The target was small ribosomal subunit protein bS6, from bacteria.

Target sequence: MNTYELTLLFPDGKDAKEKTRVVKMIEDFVKKHKGSLLKTESWGTKNLAYPIKKQVTAEYEHFVLSLESTDQPELERFLSLDEYLLRYLVVRV

Starting minibinder sequence: QNRAERREIELPNGQEIIIELKDPVAVKRAKIILLMFALELRENPKVKVSEKVIKKLEAASKALGKASKEGKDLDKEIDALKDVLKEINKEINQ

All structures and binding outcomes were predictions from modeled interfaces, not measurements.

## Mutant 1: Arg29Met and Leu39Glu

For the binder mutations Arg29Met and Leu39Glu, the model expected binding to fall sharply from that of the starting design, which remained the reference (the best design so far). Met29 kept the arginine's packing against target Trp43 and added target Lys46. Leu39 had rested against target Arg87, whereas Glu39 hardly reached it despite its complementary charge. Binder Ile32, Ile33 and Glu40 also lost contacts while others formed, and neither mutation could be blamed alone.

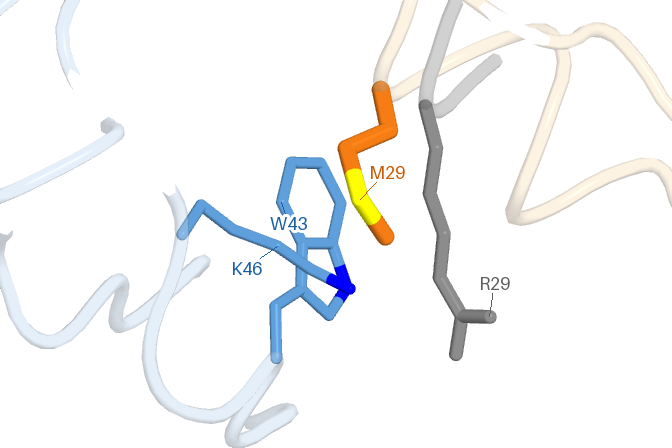
Arg29Met beside target Trp43 and Lys46, with the old side chain gray, the new one orange and target residues blue. Throughout, dashed lines are the polar contacts of just the one model drawn; the discussion ignores those that don't recur across predictions.

## Mutant 2: Arg29Ser and Glu40Phe

The Arg29Ser and Glu40Phe mutant was predicted to bind less tightly than the reference and was dropped. Ser29 still touched target Trp43 and added Lys46. Glu40 had packed against target Ala49 and hydrogen-bonded to its backbone; Phe40, whose side chain cannot make that bond, lay against target Tyr50 instead. The binder also shifted on the target, obscuring each mutation's share.

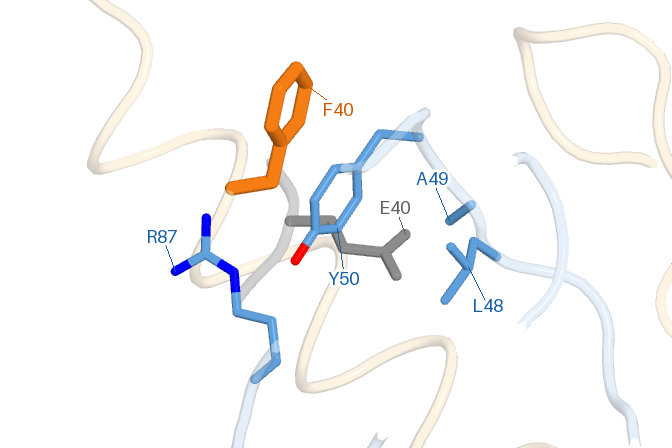
Glu40Phe with target Leu48, Ala49, Tyr50 and Arg87.

## Mutant 3: Arg29Phe and Lys31Leu

Arg29Phe with Lys31Leu seemed to diminish predicted affinity greatly. In the reference, Arg29 lay against target Trp43 and Lys31 formed a salt bridge with target Glu5. Leucine cannot pair with that acid, which may have contributed, but the mutant could not be placed reliably on the target, so its contacts were unknown.

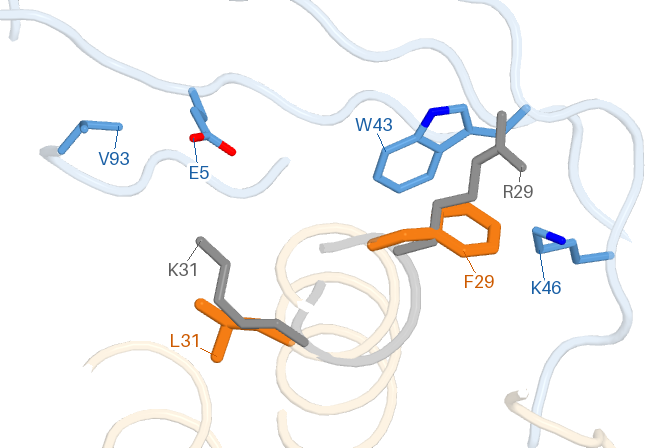
Arg29Phe and Lys31Leu with target Glu5, Trp43, Lys46 and Val93.

## Mutant 4: Glu43Asp

For Glu43Asp, the model expected binding to hold roughly level, and the reference was unchanged. The shorter acid preserved the salt bridge to target Arg87, suggesting that charge mattered more than reach here.

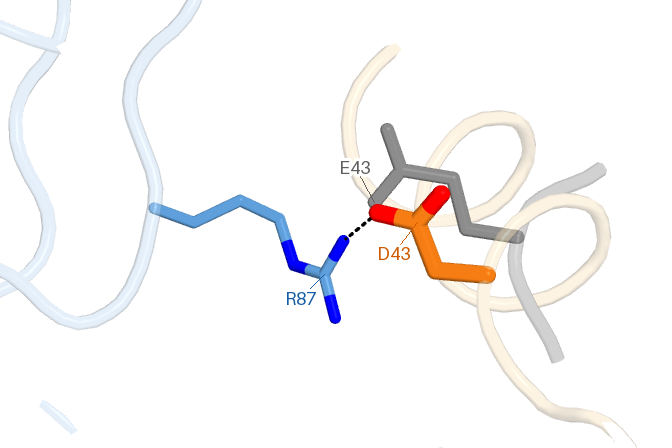
Glu43Asp beside target Arg87.

## Mutant 5: Asn13Ser and Ile33Phe

The Asn13Ser and Ile33Phe mutant was predicted to bind more tightly than the reference and replaced it. On the binder's first helix, Ile33 had touched target Lys46, while Phe33 reached target Trp43 and Tyr60, plausible partners for an aromatic ring. In a binder loop, Ser13 settled against target Ala49, which Asn13 had only grazed. Binder Gln15 and Lys28 gained hydrogen bonds to the target's Asn47 backbone and His62, respectively. Either mutation, or both, could have produced the gain.

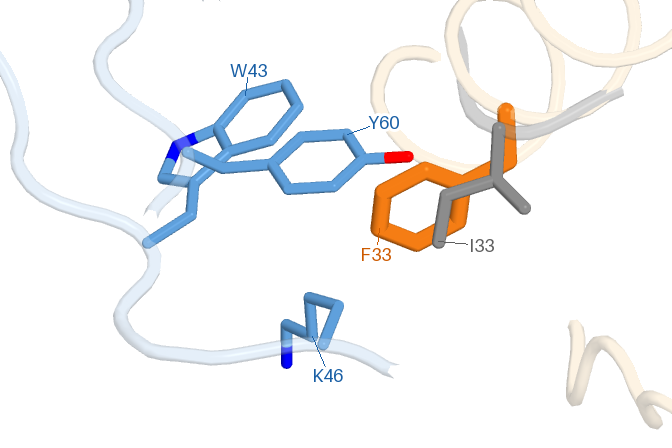
Ile33Phe with target Trp43, Lys46 and Tyr60.

## Mutant 6: Val47Leu

Val47Leu seemed to enhance predicted affinity and was carried forward. This binder loop position contacted target Tyr50 before and after, so the larger aliphatic side chain may simply have covered the ring better. Binder Ser13 also reached that tyrosine, and binder Lys28 gained a salt bridge to target Glu5, although binder Arg29 came near the similarly charged target Lys46.

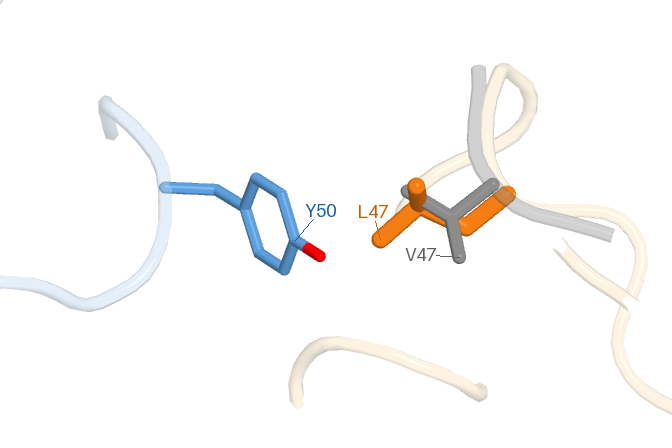
Val47Leu beside target Tyr50.

## Mutant 7: Phe33Gln and Leu39Phe

For Phe33Gln with Leu39Phe, the model expected binding to fall steeply. Phe33 had spanned target Trp43, Lys46 and Tyr60, but the polar Gln33 retained only Tyr60. Phe39 met target Arg87 as leucine had, and binder Lys28 lost its salt bridge. Reduced aromatic packing was a possible cause, though this pair did not isolate it.

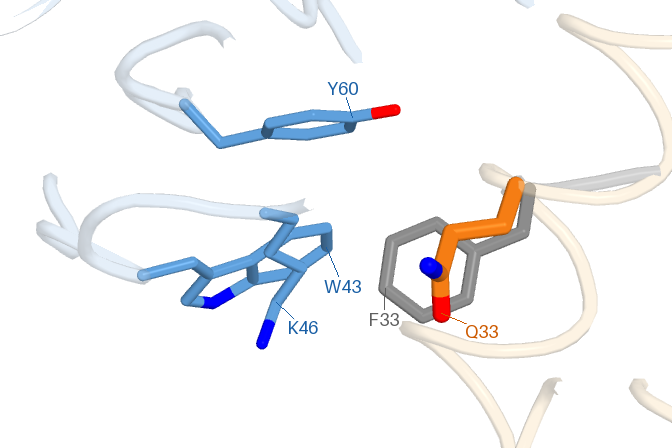
Phe33Gln with target Trp43, Lys46 and Tyr60.

## Mutant 8: Leu39Met

The Leu39Met mutant was predicted to bind far less tightly than the reference. Met39 kept the contact with target Arg87 and added target Leu89, and binder Glu43 gained a salt bridge to that arginine. Further along the helix, however, binder Ile32 lost target His62, and binder Phe33 lost target Trp43 and Tyr60. Accommodating the longer, unbranched side chain may have unsettled that packing.

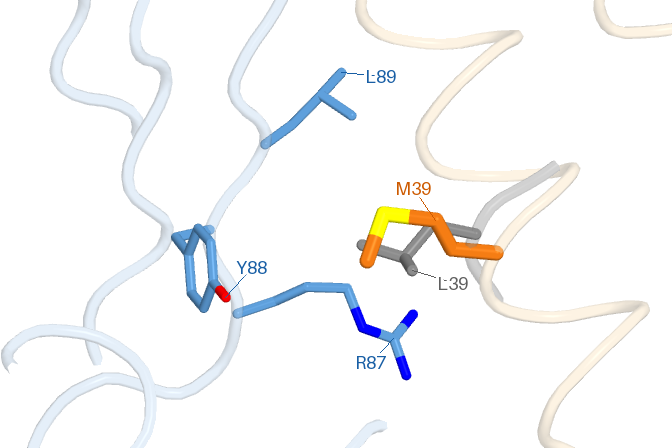
Leu39Met with target Arg87, Tyr88 and Leu89.

## Mutant 9: Leu11Trp

Leu11Trp seemed to diminish modeled affinity severely. On the binder's first strand, Leu11 had only brushed target Ala49, whereas Trp11 packed against it. Binder Ser13 lost target Ala49 and Tyr50, and binder Gln15 lost its hydrogen bond to the target's Asn47 backbone. The bulky indole may have displaced these neighbors from the target loop.

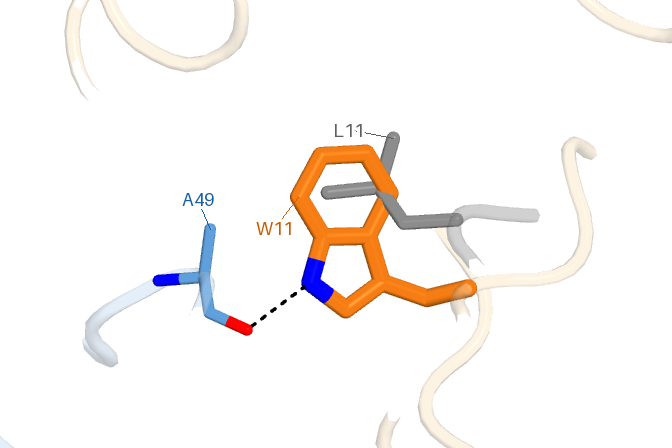
Leu11Trp beside target Ala49.

## Mutant 10: Ile32Pro

For Ile32Pro, the model expected a large fall in binding. Ile32 had sat among target Thr7, Trp43, His62 and Leu89, of which Pro32 kept only Trp43 and His62. Binder Lys28 also lost its salt bridge to target Glu5 and its hydrogen bond to target His62. Proline lacks a backbone amide hydrogen, so helix distortion may have compounded the lost packing.

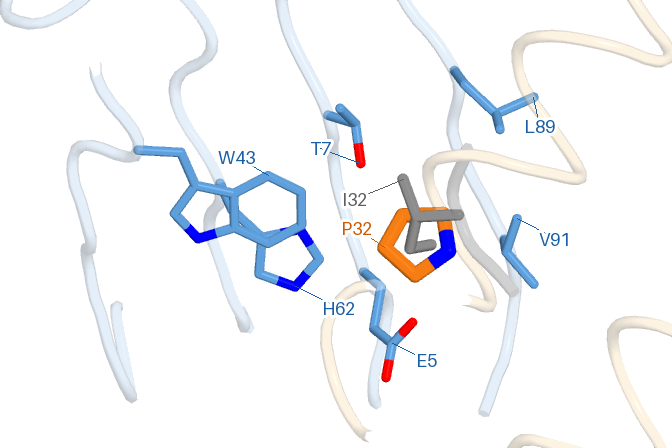
Ile32Pro with target Glu5, Thr7, Trp43, His62 and Leu89.

## Mutant 11: Leu39Phe

The Leu39Phe single mutant was expected to bind much less tightly than the reference. Position 39 still contacted target Arg87, but binder Ser13 and Gln15 lost contacts with the target's Asn47 to Tyr50 stretch while other contacts formed there. The local contacts did not explain the penalty; together with Leu39Met, it suggested a need for leucine's shape beyond hydrophobicity alone.

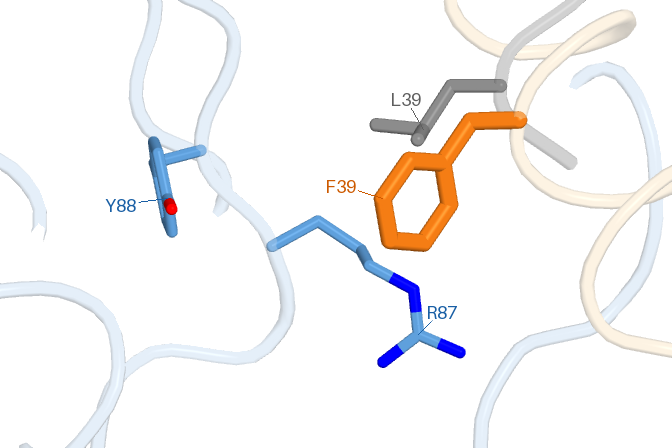
Leu39Phe with target Arg87 and Tyr88.

## Mutant 12: Lys28Leu and Phe33Leu

Lys28Leu with Phe33Leu seemed to diminish computed affinity. Leu28 lay against target Trp43 and His62 but gave up lysine's salt bridge to target Glu5 and hydrogen bond to His62. Leu33, like glutamine earlier, retained target Tyr60 without Trp43 or Lys46. The lost polar bonds and the reduced packing were both plausible causes.

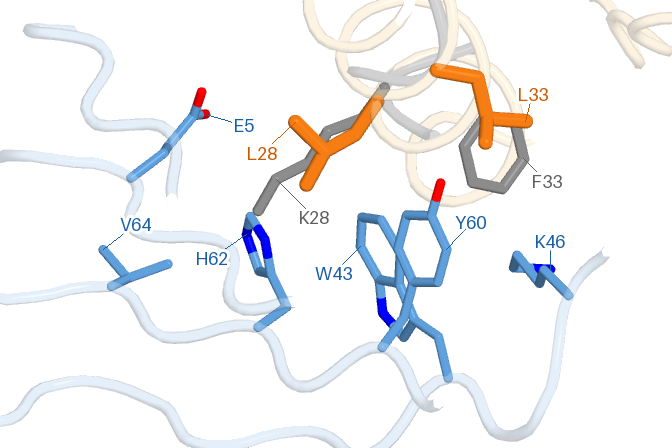
Lys28Leu and Phe33Leu with target Glu5, Trp43, Lys46, Tyr60 and His62.

## Mutant 13: Ile32Gly

For Ile32Gly, the model expected binding to fall sharply. Isoleucine's packing across the target's strands dwindled to a marginal contact with target Trp43, and binder Met36 lost target Leu89. As with proline, the likely explanation was an underfilled hydrophobic site combined with a residue poorly suited to a helix.

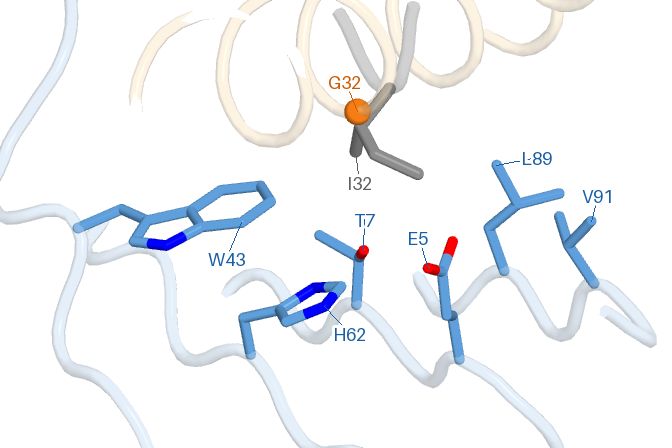
Ile32Gly with target Thr7, Trp43, His62 and Leu89.

## Mutant 14: Glu40Asp and Lys69Arg

The Glu40Asp and Lys69Arg mutant was predicted to bind more tightly and became the reference. Asp40 kept the packing against target Tyr50 and salt bridge to target Arg87 that Glu40 made in the preceding reference. On the binder's second helix, Arg69 rested against target Val93, which lysine had scarcely reached. Target Arg87 also gained a hydrogen bond to the binder's Met36 backbone and a salt bridge to binder Glu43. These additions may have outweighed contacts lost by binder Ser13 and Gln15, but neither mutation was tested alone.

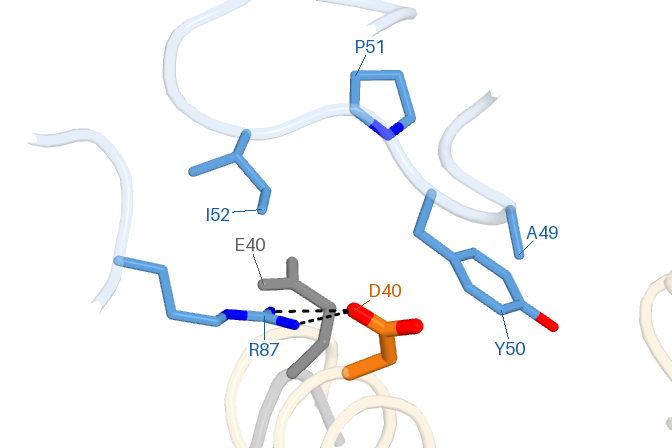
Glu40Asp with target Ala49, Tyr50, Pro51, Ile52 and Arg87.

## Mutant 15: Leu39Phe and Arg69Pro

Leu39Phe with Arg69Pro seemed to diminish predicted affinity. Phe39 stayed against target Arg87, but binder Glu43 lost its salt bridge there. Pro69 gave up target Val93 and made no consistent target contact. Leu39Phe had already been unfavorable alone, so the proline's contribution was uncertain.

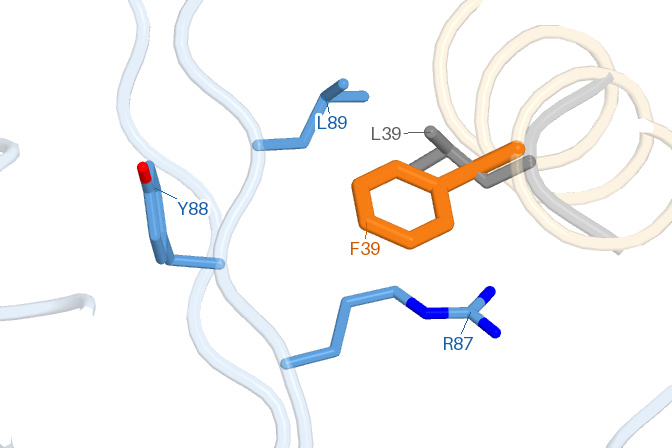
Leu39Phe with target Arg87, Tyr88 and Leu89.

## Mutant 16: Lys28Tyr and Met36Ile

For Lys28Tyr with Met36Ile, the model expected binding to fall. Tyr28 kept lysine's partners, target Glu5 and His62, hydrogen-bonding to both, and added target Trp43. Ile36 retained target Leu9 and Leu89 but lost methionine's contacts with target Thr7 and Arg87. Binder Asp40, Glu43 and Arg69 also lost contacts. The shorter, branched isoleucine may have fitted less well, although its effect was not isolated.

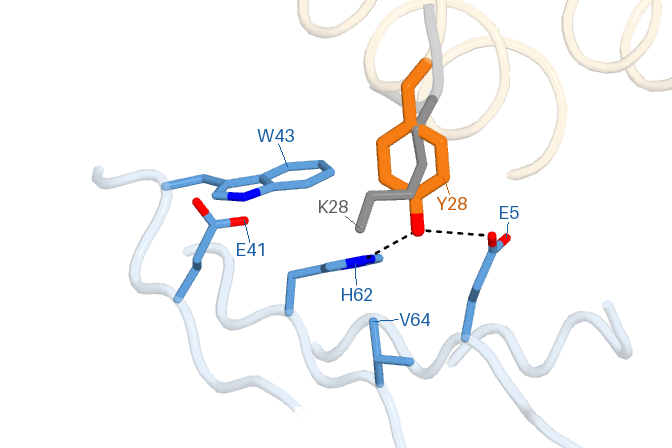
Lys28Tyr with target Glu5, Glu41, Trp43, His62 and Val64.

## Final design

Mutant 14 was the best overall, with predicted binding far better than that of the starting design. It carried Asn13Ser, Ile33Phe, Glu40Asp, Val47Leu and Lys69Arg, and its interface was modeled with confidence.

Final sequence: QNRAERREIELPSGQEIIIELKDPVAVKRAKIFLLMFALDLRENPKLKVSEKVIKKLEAASKALGKASREGKDLDKEIDALKDVLKEINKEINQ

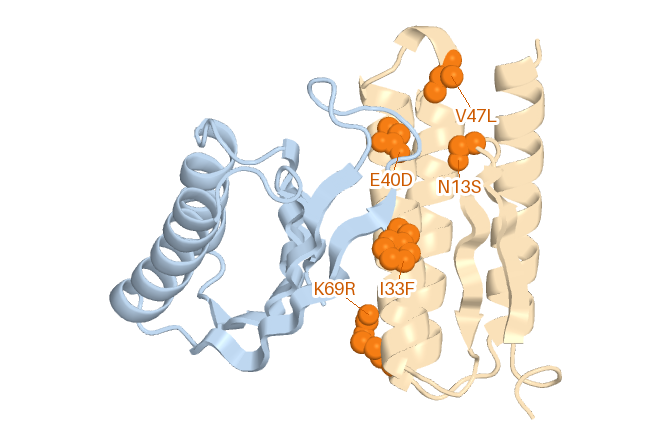
The final complex, with the target pale blue, the binder pale orange and side chains that differ from the start as orange spheres.

## What the predictions favored

The predictions favored a binder helix presenting hydrophobic side chains to the target's strands: branched Ile32 against target Thr7, Trp43 and Leu89; aromatic Phe33 against target Trp43, Lys46 and Tyr60; flexible Met36 across target Thr7, Leu9, Arg87 and Leu89; and Leu39 against target Arg87. Complementary charges flanked this core, with binder Lys28 and Lys31 near target Glu5, and acids at binder positions 40 and 43 paired with target Arg87. Either acid served at 43. At the edges, binder Leu47 was preferred to valine beside target Tyr50, while binder Ser13 touched that ring and Arg69 reached target Val93.

Single mutations argued against proline or glycine at binder position 32, methionine or phenylalanine at 39, and tryptophan at 11. Paired mutations argued, less conclusively, against replacing binder Lys28, Arg29, Lys31, Phe33 or Met36. An added local contact was no assurance of better predicted binding when packing elsewhere was lost.